# Tuning a minibinder against an N-acetyltransferase

The target is an N-acetyltransferase from Alphaproteobacteria.

Target sequence: MTISWVRQPSFEAPELLTERTRLRGHRVSDLDALARMWADENVVRYISGKPSTRQESWARLLRYVGHWRLLGFGYWAIEDRHTGEYLGELGFADFKREMTPSLGGVPEAGWLLAPEVQGRGIATEALTAVLRWADGNFVGDSIAAIFDPAHQRSIRLAARCGFAVQGEAMVAGTQALLMSRRRPLL

Starting binder: MNDYEKLEVLYKEAKARGKSEELIIDIEFGMSQYLKVPAYRTNPRIKKALQDSIAYIARQVRS

Structure prediction before any mutation:
């Protein structure tokens, strides 16, 4: 039995515009910027914990596009609306994680942001936009997020966007903070 | 004072000073982390991270 994730599947990321960002589908030309971010030890410290190779980043780029094609939802590239600069990525996925408790078919939110966007409200702006898309498009009413419990900056970002603590999780033998967000009634 | 009690003090101060709703959310969330996730009480690295966040919040409340 295949359970639909979204009411109206979009087989590529729909463009979303905010004050300072354009959220769009990934392109082959994003590889250099995406790979640079995933190779930056400081950027990935609380995510993968280890810099990615260019080959791993290529696989990631293809997965972002394929996720939209196969499941009707996924990640957006975050582009500076005025300069065209790649600022990072964010969205939702089914990563098929080995974890306890299981996510039980709840979409997982995630993001990776360039250092220069931190502290400027850009992350909140972009996350708010994709959460609005999620509120209108996901069949379920909950979204999960998983963090290294020490990654307080990202955890606060999630909290300000309506995620609440669910509890602890074990993800591939590592302790994690599990958060969830319910669709607002408004 | 333990970390939860520090957050309770900051909550009262932030309310009294009319601080932003976002700062109130940060304080309430810190309380929730402490109560619901034992690692914030028991794991030195994770506890330290919460303590640093509380220090940041305190600076915002009292600025």
């Amino acid at each position: 039995m295949t359970i639909s994730w979204v009411r109206q599947p979009s087989f590529e990321a729909p463009e979303l515009l905010t004050e300072r960002t354009r959220l769009r589908g990934h392109r082959v030309s994003d590889l250099d910027a995406l790979a640079r971010m995933w190779a930056d030890e400081n950027v990935v410290r609380y995510i993968s914990g280890k810099p990615s190779t260019r080959q791993e980043s290529w696989a990631r780029l293809l997965r972002y596009v394929g996720h939209w094609r196969l499941l009707g939802f996924g990640y957006w590239a975050i582009e500076d609306r005025h300069t065209g600069e790649y600022l990072g990525e964010l969205g939702f996925a089914d990563f098929k994680r080995e974890m306890t408790p299981s996510l039980g078919g709840v979409p997982e939110a995630g993001w990776l942001l360039a250092p220069e966007v931190q502290g400027r409200g850009i992350a909140t702006e972009a996350l708010t936009a994709v959460l609005r898309w999620a509120d209108g498009n996901f069949v379920g009413d909950s979204i999960a997020a998983i963090f290294d419990p020490a990654h307080q900056r990202s955890i606060r970002l999630a909290a300000r966007c309506g995620f609440a603590v669910q509890g602890e999780a074990m993800v591939a033998g590592t302790q994690a903070l599990l958060m969830s967000r319910r669709r607002p009634l408004l | 004072m333990n970390d939860y009690e520090k957050l309770e003090v900051l909550y009262k101060e932030a309310k009294a000073r009319g601080k932003s709703e976002e700062l109130i959310i940060d304080i309430e969330f810190g309380m929730s982390q402490y109560l619901k996730v034992p690692a914030y009480r028991t794991n030195p690295r994770i506890k330290k991270a919460l303590q640093d966040s509380i220090a940041y919040i305190a600076r915002q409340v009292r600025s």

All structures and binding effects here are computed rather than measured, so they may be mistaken.

## The contacts around target residues D148 to Q152

The binder's R45, on helix 4, forms a salt bridge with D148 in a target loop. Which way does R45S shift affinity?

Prediction: Neither way; affinity is likely unchanged. Serine makes no lasting contact with the target, which suggests that the salt bridge adds little. The starting design remains the running best.

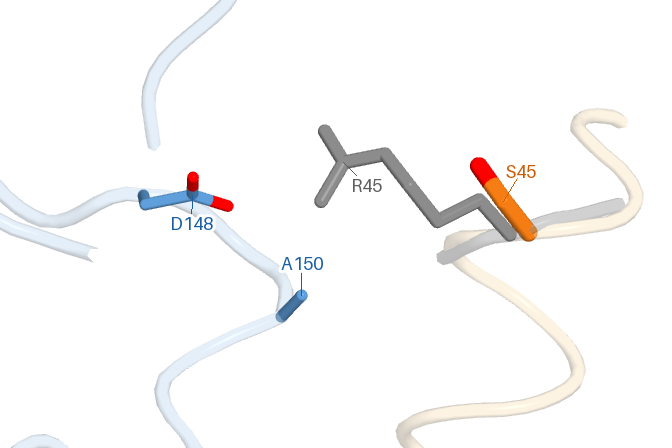
R45S beside target D148 and A150, with the old side chain in gray, the new one in orange and the target's residues in blue. Each close-up shows one of several predicted models, with close polar atoms joined by dashes; only those that persist from model to model count as bonds in the text.

One turn along the helix, the binder's A49 rests against target A150. Could A49G weaken the interaction?

Prediction: Unlikely; binding is expected to stay similar. Glycine only grazes target A150 and Q152, so the alanine's methyl group seems dispensable. The mutation is not kept.

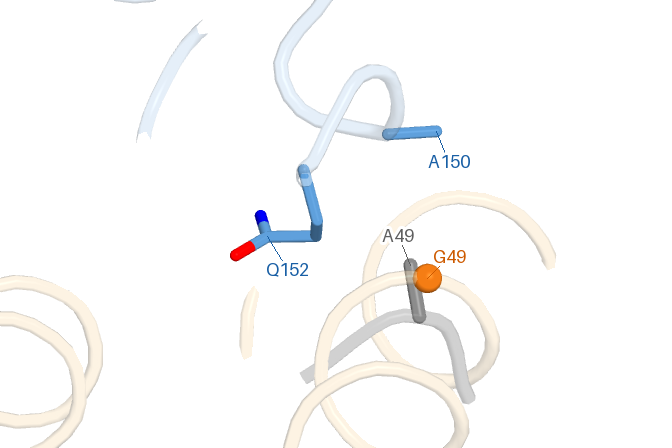
A49G, shown with target A150 and Q152.

On helix 2, the binder's Q33 hydrogen-bonds to target Q152. True or false: Q33N costs the binder some of its binding.

Prediction: False; modelled binding is retained. The shorter amide gives up the hydrogen bond and just brushes target I155, V165 and L177. That bond appears to be worth little, perhaps because water can replace it. The running best is unchanged.

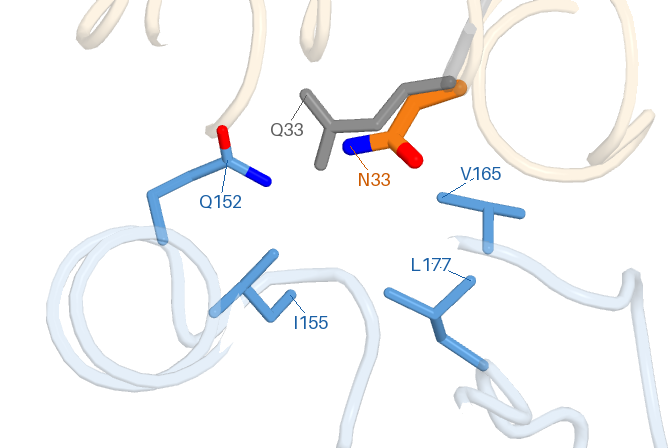
Q33N among target Q152, I155, V165 and L177.

Back on helix 4, R45A removes the binder arginine that pairs with target D148. A colleague thinks this mutant binds more poorly than the running best. Is that so?

Prediction: No, computed binding is comparable. Like serine, alanine has no stable contact with the target, another sign that this charge pair is optional. R45 stays.

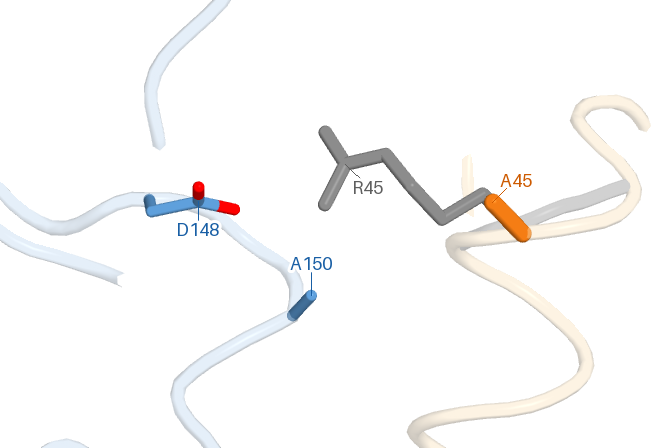
R45A next to target D148 and A150.

Q33L replaces the binder's hydrogen-bond partner for target Q152 with a hydrophobic side chain. How well does this mutant bind?

Prediction: Probably better than before. Leucine packs against V165 and L177 on the target's strands. Since asparagine also drops the hydrogen bond but gains nothing, the benefit likely comes from covering this nonpolar patch. The Q33L mutant becomes the running best.

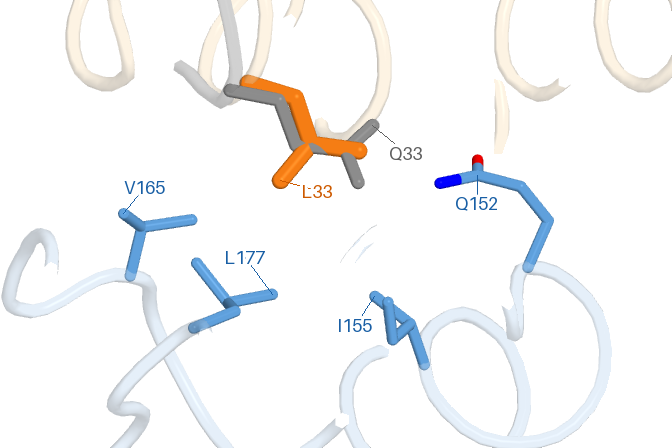
Q33L with target Q152, I155, V165 and L177.

The binder's I46, on helix 4, leans on target P149. Does the I46V mutant lose affinity?

Prediction: No, affinity is expected to be preserved. Valine still reaches the proline, so the smaller side chain seems sufficient. Elsewhere, binder I25 stops packing against target R160, and binder D26 against target R156, at no evident cost. I46V is set aside.

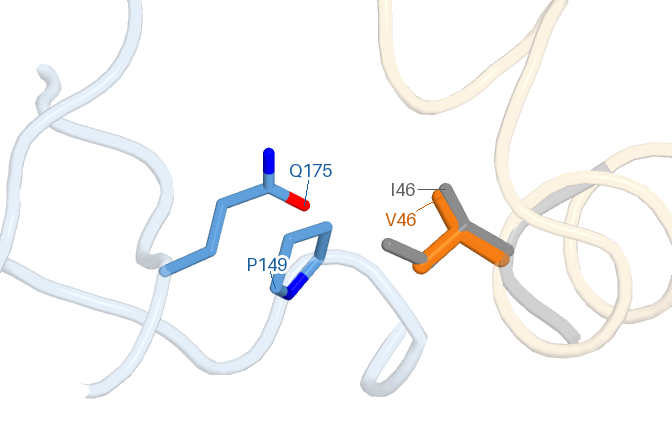
I46V near target P149 and Q175.

## The target's V165 strand and A150 loop

The binder's S32, on helix 2, only skims target V165. In which direction does S32E move affinity?

Prediction: Upward; affinity likely rises. Glutamate settles against V165, while binder L33 trades its contact with target L177 for one with I155. The longer side chain may help by covering more of the strand, though its charge or its greater preference for a helix could also matter. S32E joins Q33L in the running best.

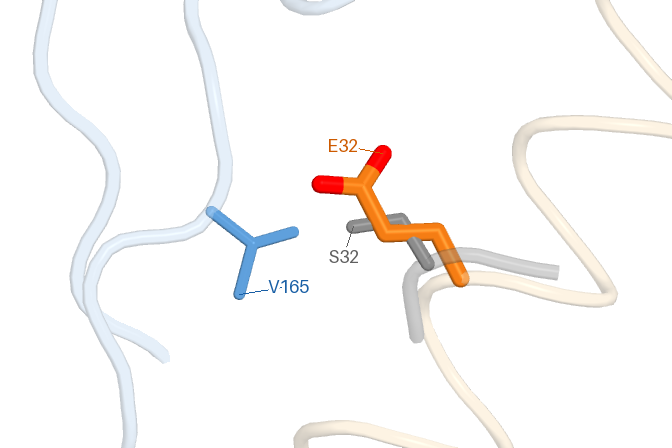
S32E alongside target V165.

A49M puts a long, flexible side chain where the binder's alanine meets target A150. Could it weaken the interaction?

Prediction: Yes, it likely weakens it a great deal. Methionine still lies against A150, but binder L33 loses its packing with target I155, and binder S53 its packing with target Q152. Binder I46 now meets A150 and binder K36 hydrogen-bonds to the backbone of target V165, without making up the loss. As glycine is tolerated here, the likely trouble is bulk that disturbs the surrounding fit. A49 stays.

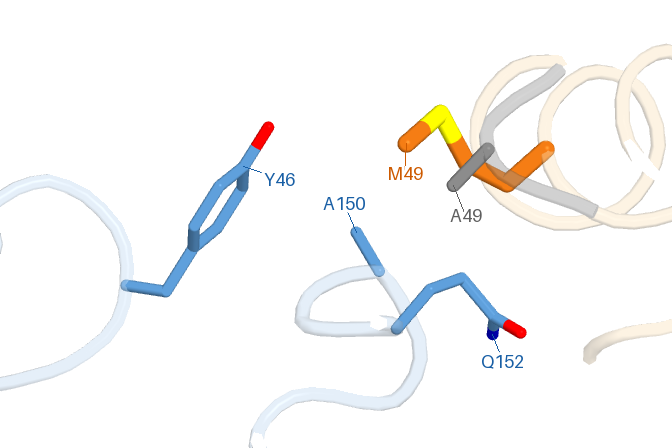
A49M with the target's Y46, A150 and Q152.

The binder's K36, on helix 2, lies against target V165. True or false: reversing its charge with K36E costs some binding.

Prediction: True, modelled binding weakens. Glutamate finds no steady partner, and the binder shifts on the target. Binder F29 comes away from target V165 and M179, and binder D26 switches its salt bridge from target R160 to R153. Binder I25 and L33 pick up target R156 and Q152, respectively. Lysine may therefore help hold helix 2 in place, although this mutant cannot separate the roles of length and charge. K36 is retained.

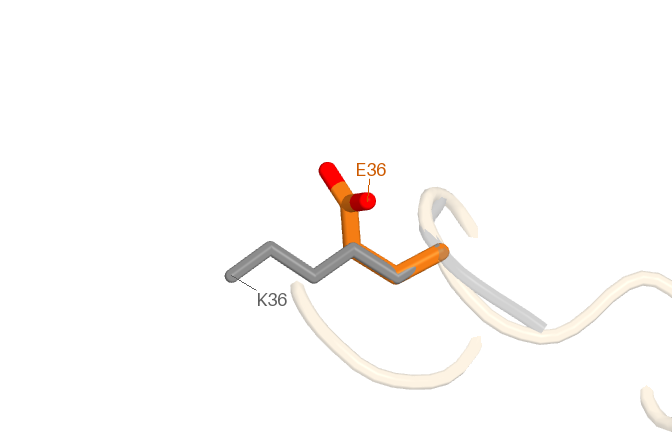
K36E, with the old binder laid onto the new pose and no target residue near enough to draw.

## Facing the target helix from Q152 to R160

On helix 4, the binder's L50 makes only glancing contact with target Q152. Is it true that the L50I mutant binds more poorly than the running best?

Prediction: No, binding is expected to be comparable. Isoleucine touches Q152 just as lightly, which suggests a marginal position. Binder E32 also loses its packing against target V165 with no clear penalty, so that contact may not fully explain the benefit of S32E. L50I is not carried forward.

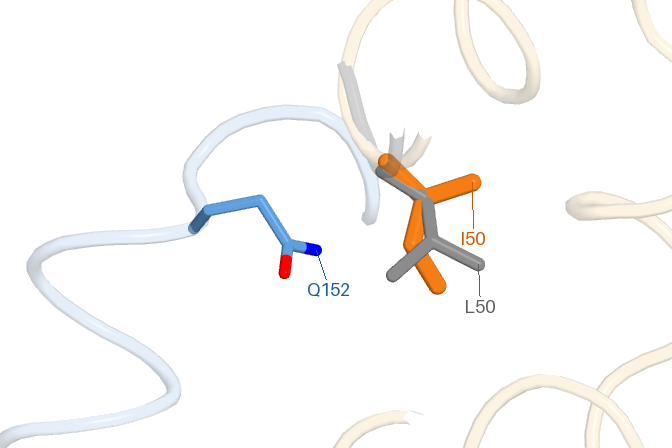
L50I beside target Q152.

The binder's F29, on helix 2, spreads its ring across target I155, R156, A159, V165 and M179. After F29V, how well does the binder bind?

Prediction: Probably far better than before. Valine keeps only the contacts with R156 and A159, but its neighbors gain: binder I25 now packs against target A159 and R160, and binder L33 against target V165. A plausible reading is that the ring props the surfaces apart, and a smaller side chain lets the whole helix seat more snugly. F29V is added to the running best.

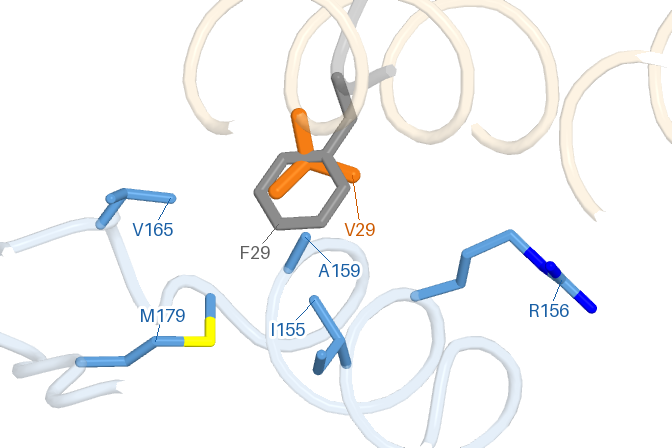
F29V surrounded by target I155, R156, A159, V165 and M179.

## Around the rim of the interface

The binder's A55, on helix 4, has no regular contact with the target. Does the A55E mutant lose affinity?

Prediction: No, computed affinity is preserved. Glutamate does not engage the target either, which probably explains why the added charge matters so little. The running best keeps A55.

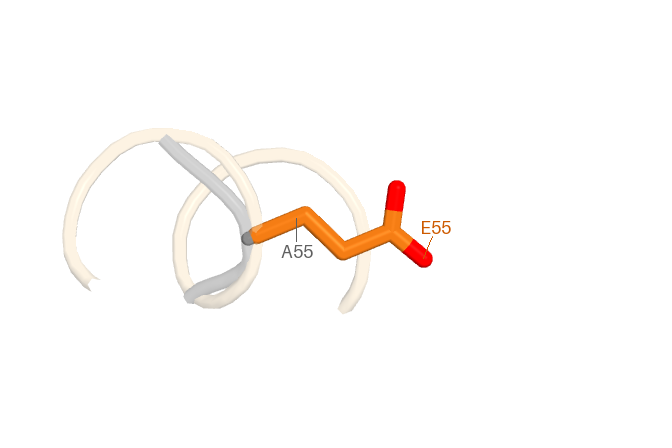
A55E, with no target residue close enough to show.

R45H puts an imidazole ring in place of the binder arginine that bridges to target D148. Which way does affinity go?

Prediction: Neither way; it likely holds steady. Histidine gives up the salt bridge and rests on target A150 instead. With serine, alanine and histidine all tolerated, this position appears to carry little of the interface. The mutation is left out.

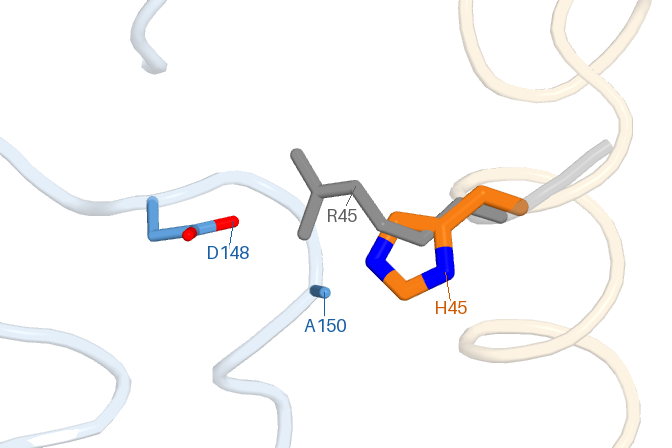
R45H with target D148 and A150.

The binder's E32 sits against target V165. Could shortening it by one carbon, with E32D, weaken the interaction?

Prediction: Unlikely; modelled binding stays similar. Aspartate keeps both the negative charge and the contact with V165, so exact length seems unimportant between these acids. E32 remains.

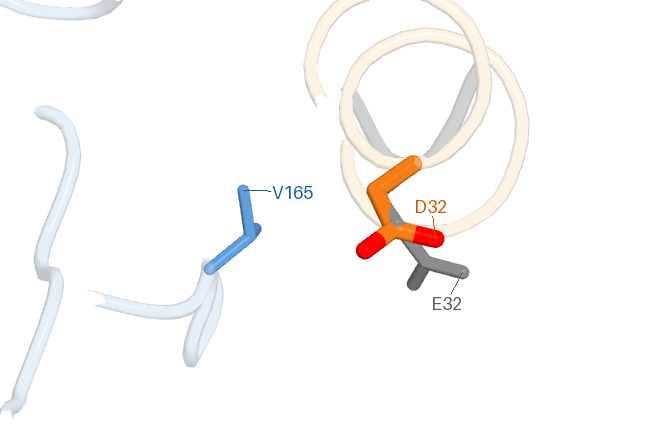
E32D next to target V165.

On helix 3, the binder's Y40 packs against target P149 and hydrogen-bonds to that proline's backbone and to target Q152. True or false: Y40Q sacrifices some binding.

Prediction: False; binding is expected to hold. Glutamine preserves only the hydrogen bond to the P149 backbone. Either that bond is the useful part of tyrosine's role, or the position contributes little overall. Y40 is kept.

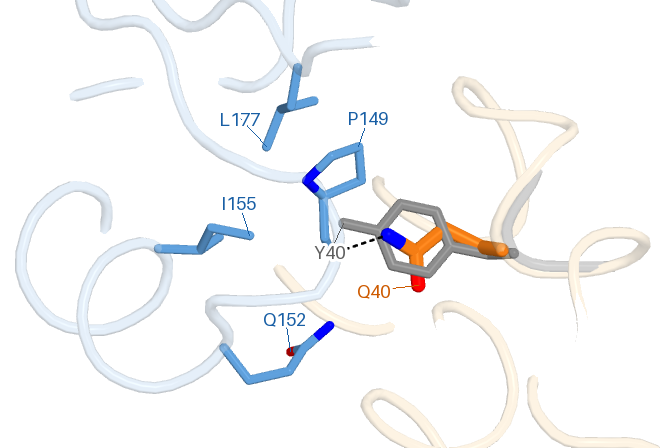
Y40Q among target P149, Q152, I155 and L177.

On helix 2, the binder's I25 nestles against target A159 and R160. A colleague expects the I25D mutant to bind more poorly than the running best. Does it?

Prediction: Yes, computed binding is weaker. Aspartate makes no lasting contact with the target, not even with the positively charged R160. This spot seems to call for nonpolar packing against the alanine and the arginine's carbon chain, which a short, charged group supplies poorly. I25 stays.

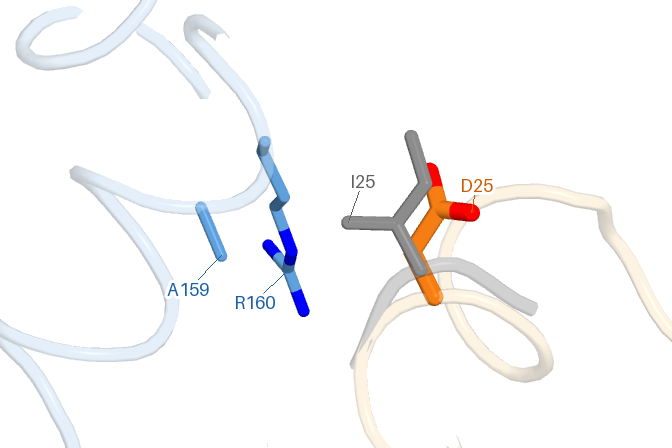
I25D facing target A159 and R160.

## What this target wants from a binder

The best design overall combines F29V, S32E and Q33L. It is predicted to bind far better than the starting design, and its interface is modelled with confidence.

Final binder: MNDYEKLEVLYKEAKARGKSEELIIDIEVGMELYLKVPAYRTNPRIKKALQDSIAYIARQVRS

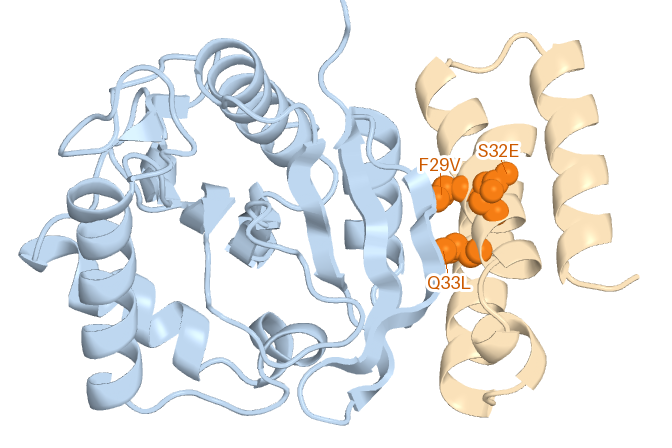
The whole final complex, with the target in pale blue, the binder in pale orange and the side chains changed by F29V, S32E and Q33L as orange spheres.

The predictions favor a binder whose helix 2 fits closely over the target's I155, A159, V165 and L177. On the binder, that means a hydrophobic isoleucine at position 25, a compact valine rather than phenylalanine at 29, and leucine rather than a polar amide at 33. Glutamate is preferred to serine at 32, with aspartate doing about as well, and lysine suits 36, where it reaches target V165 and its backbone. Binder E22 and D26 form salt bridges with target R160, and binder S53 and Y56 meet target R156, but no mutant tests their worth.

Along the target's D148 to A150 loop, the predictions are more forgiving. Binder position 45 accepts varied side chains, 40 accepts glutamine and 46 accepts valine. Position 49, however, fares best with something as small as alanine or glycine.

The models argue against bulk at binder positions 29 and 49, and against acidic replacements at 25 and 36. Overall, they favor well-fitted nonpolar packing along helix 2, and depend little on the polar contacts tested at target D148 and Q152.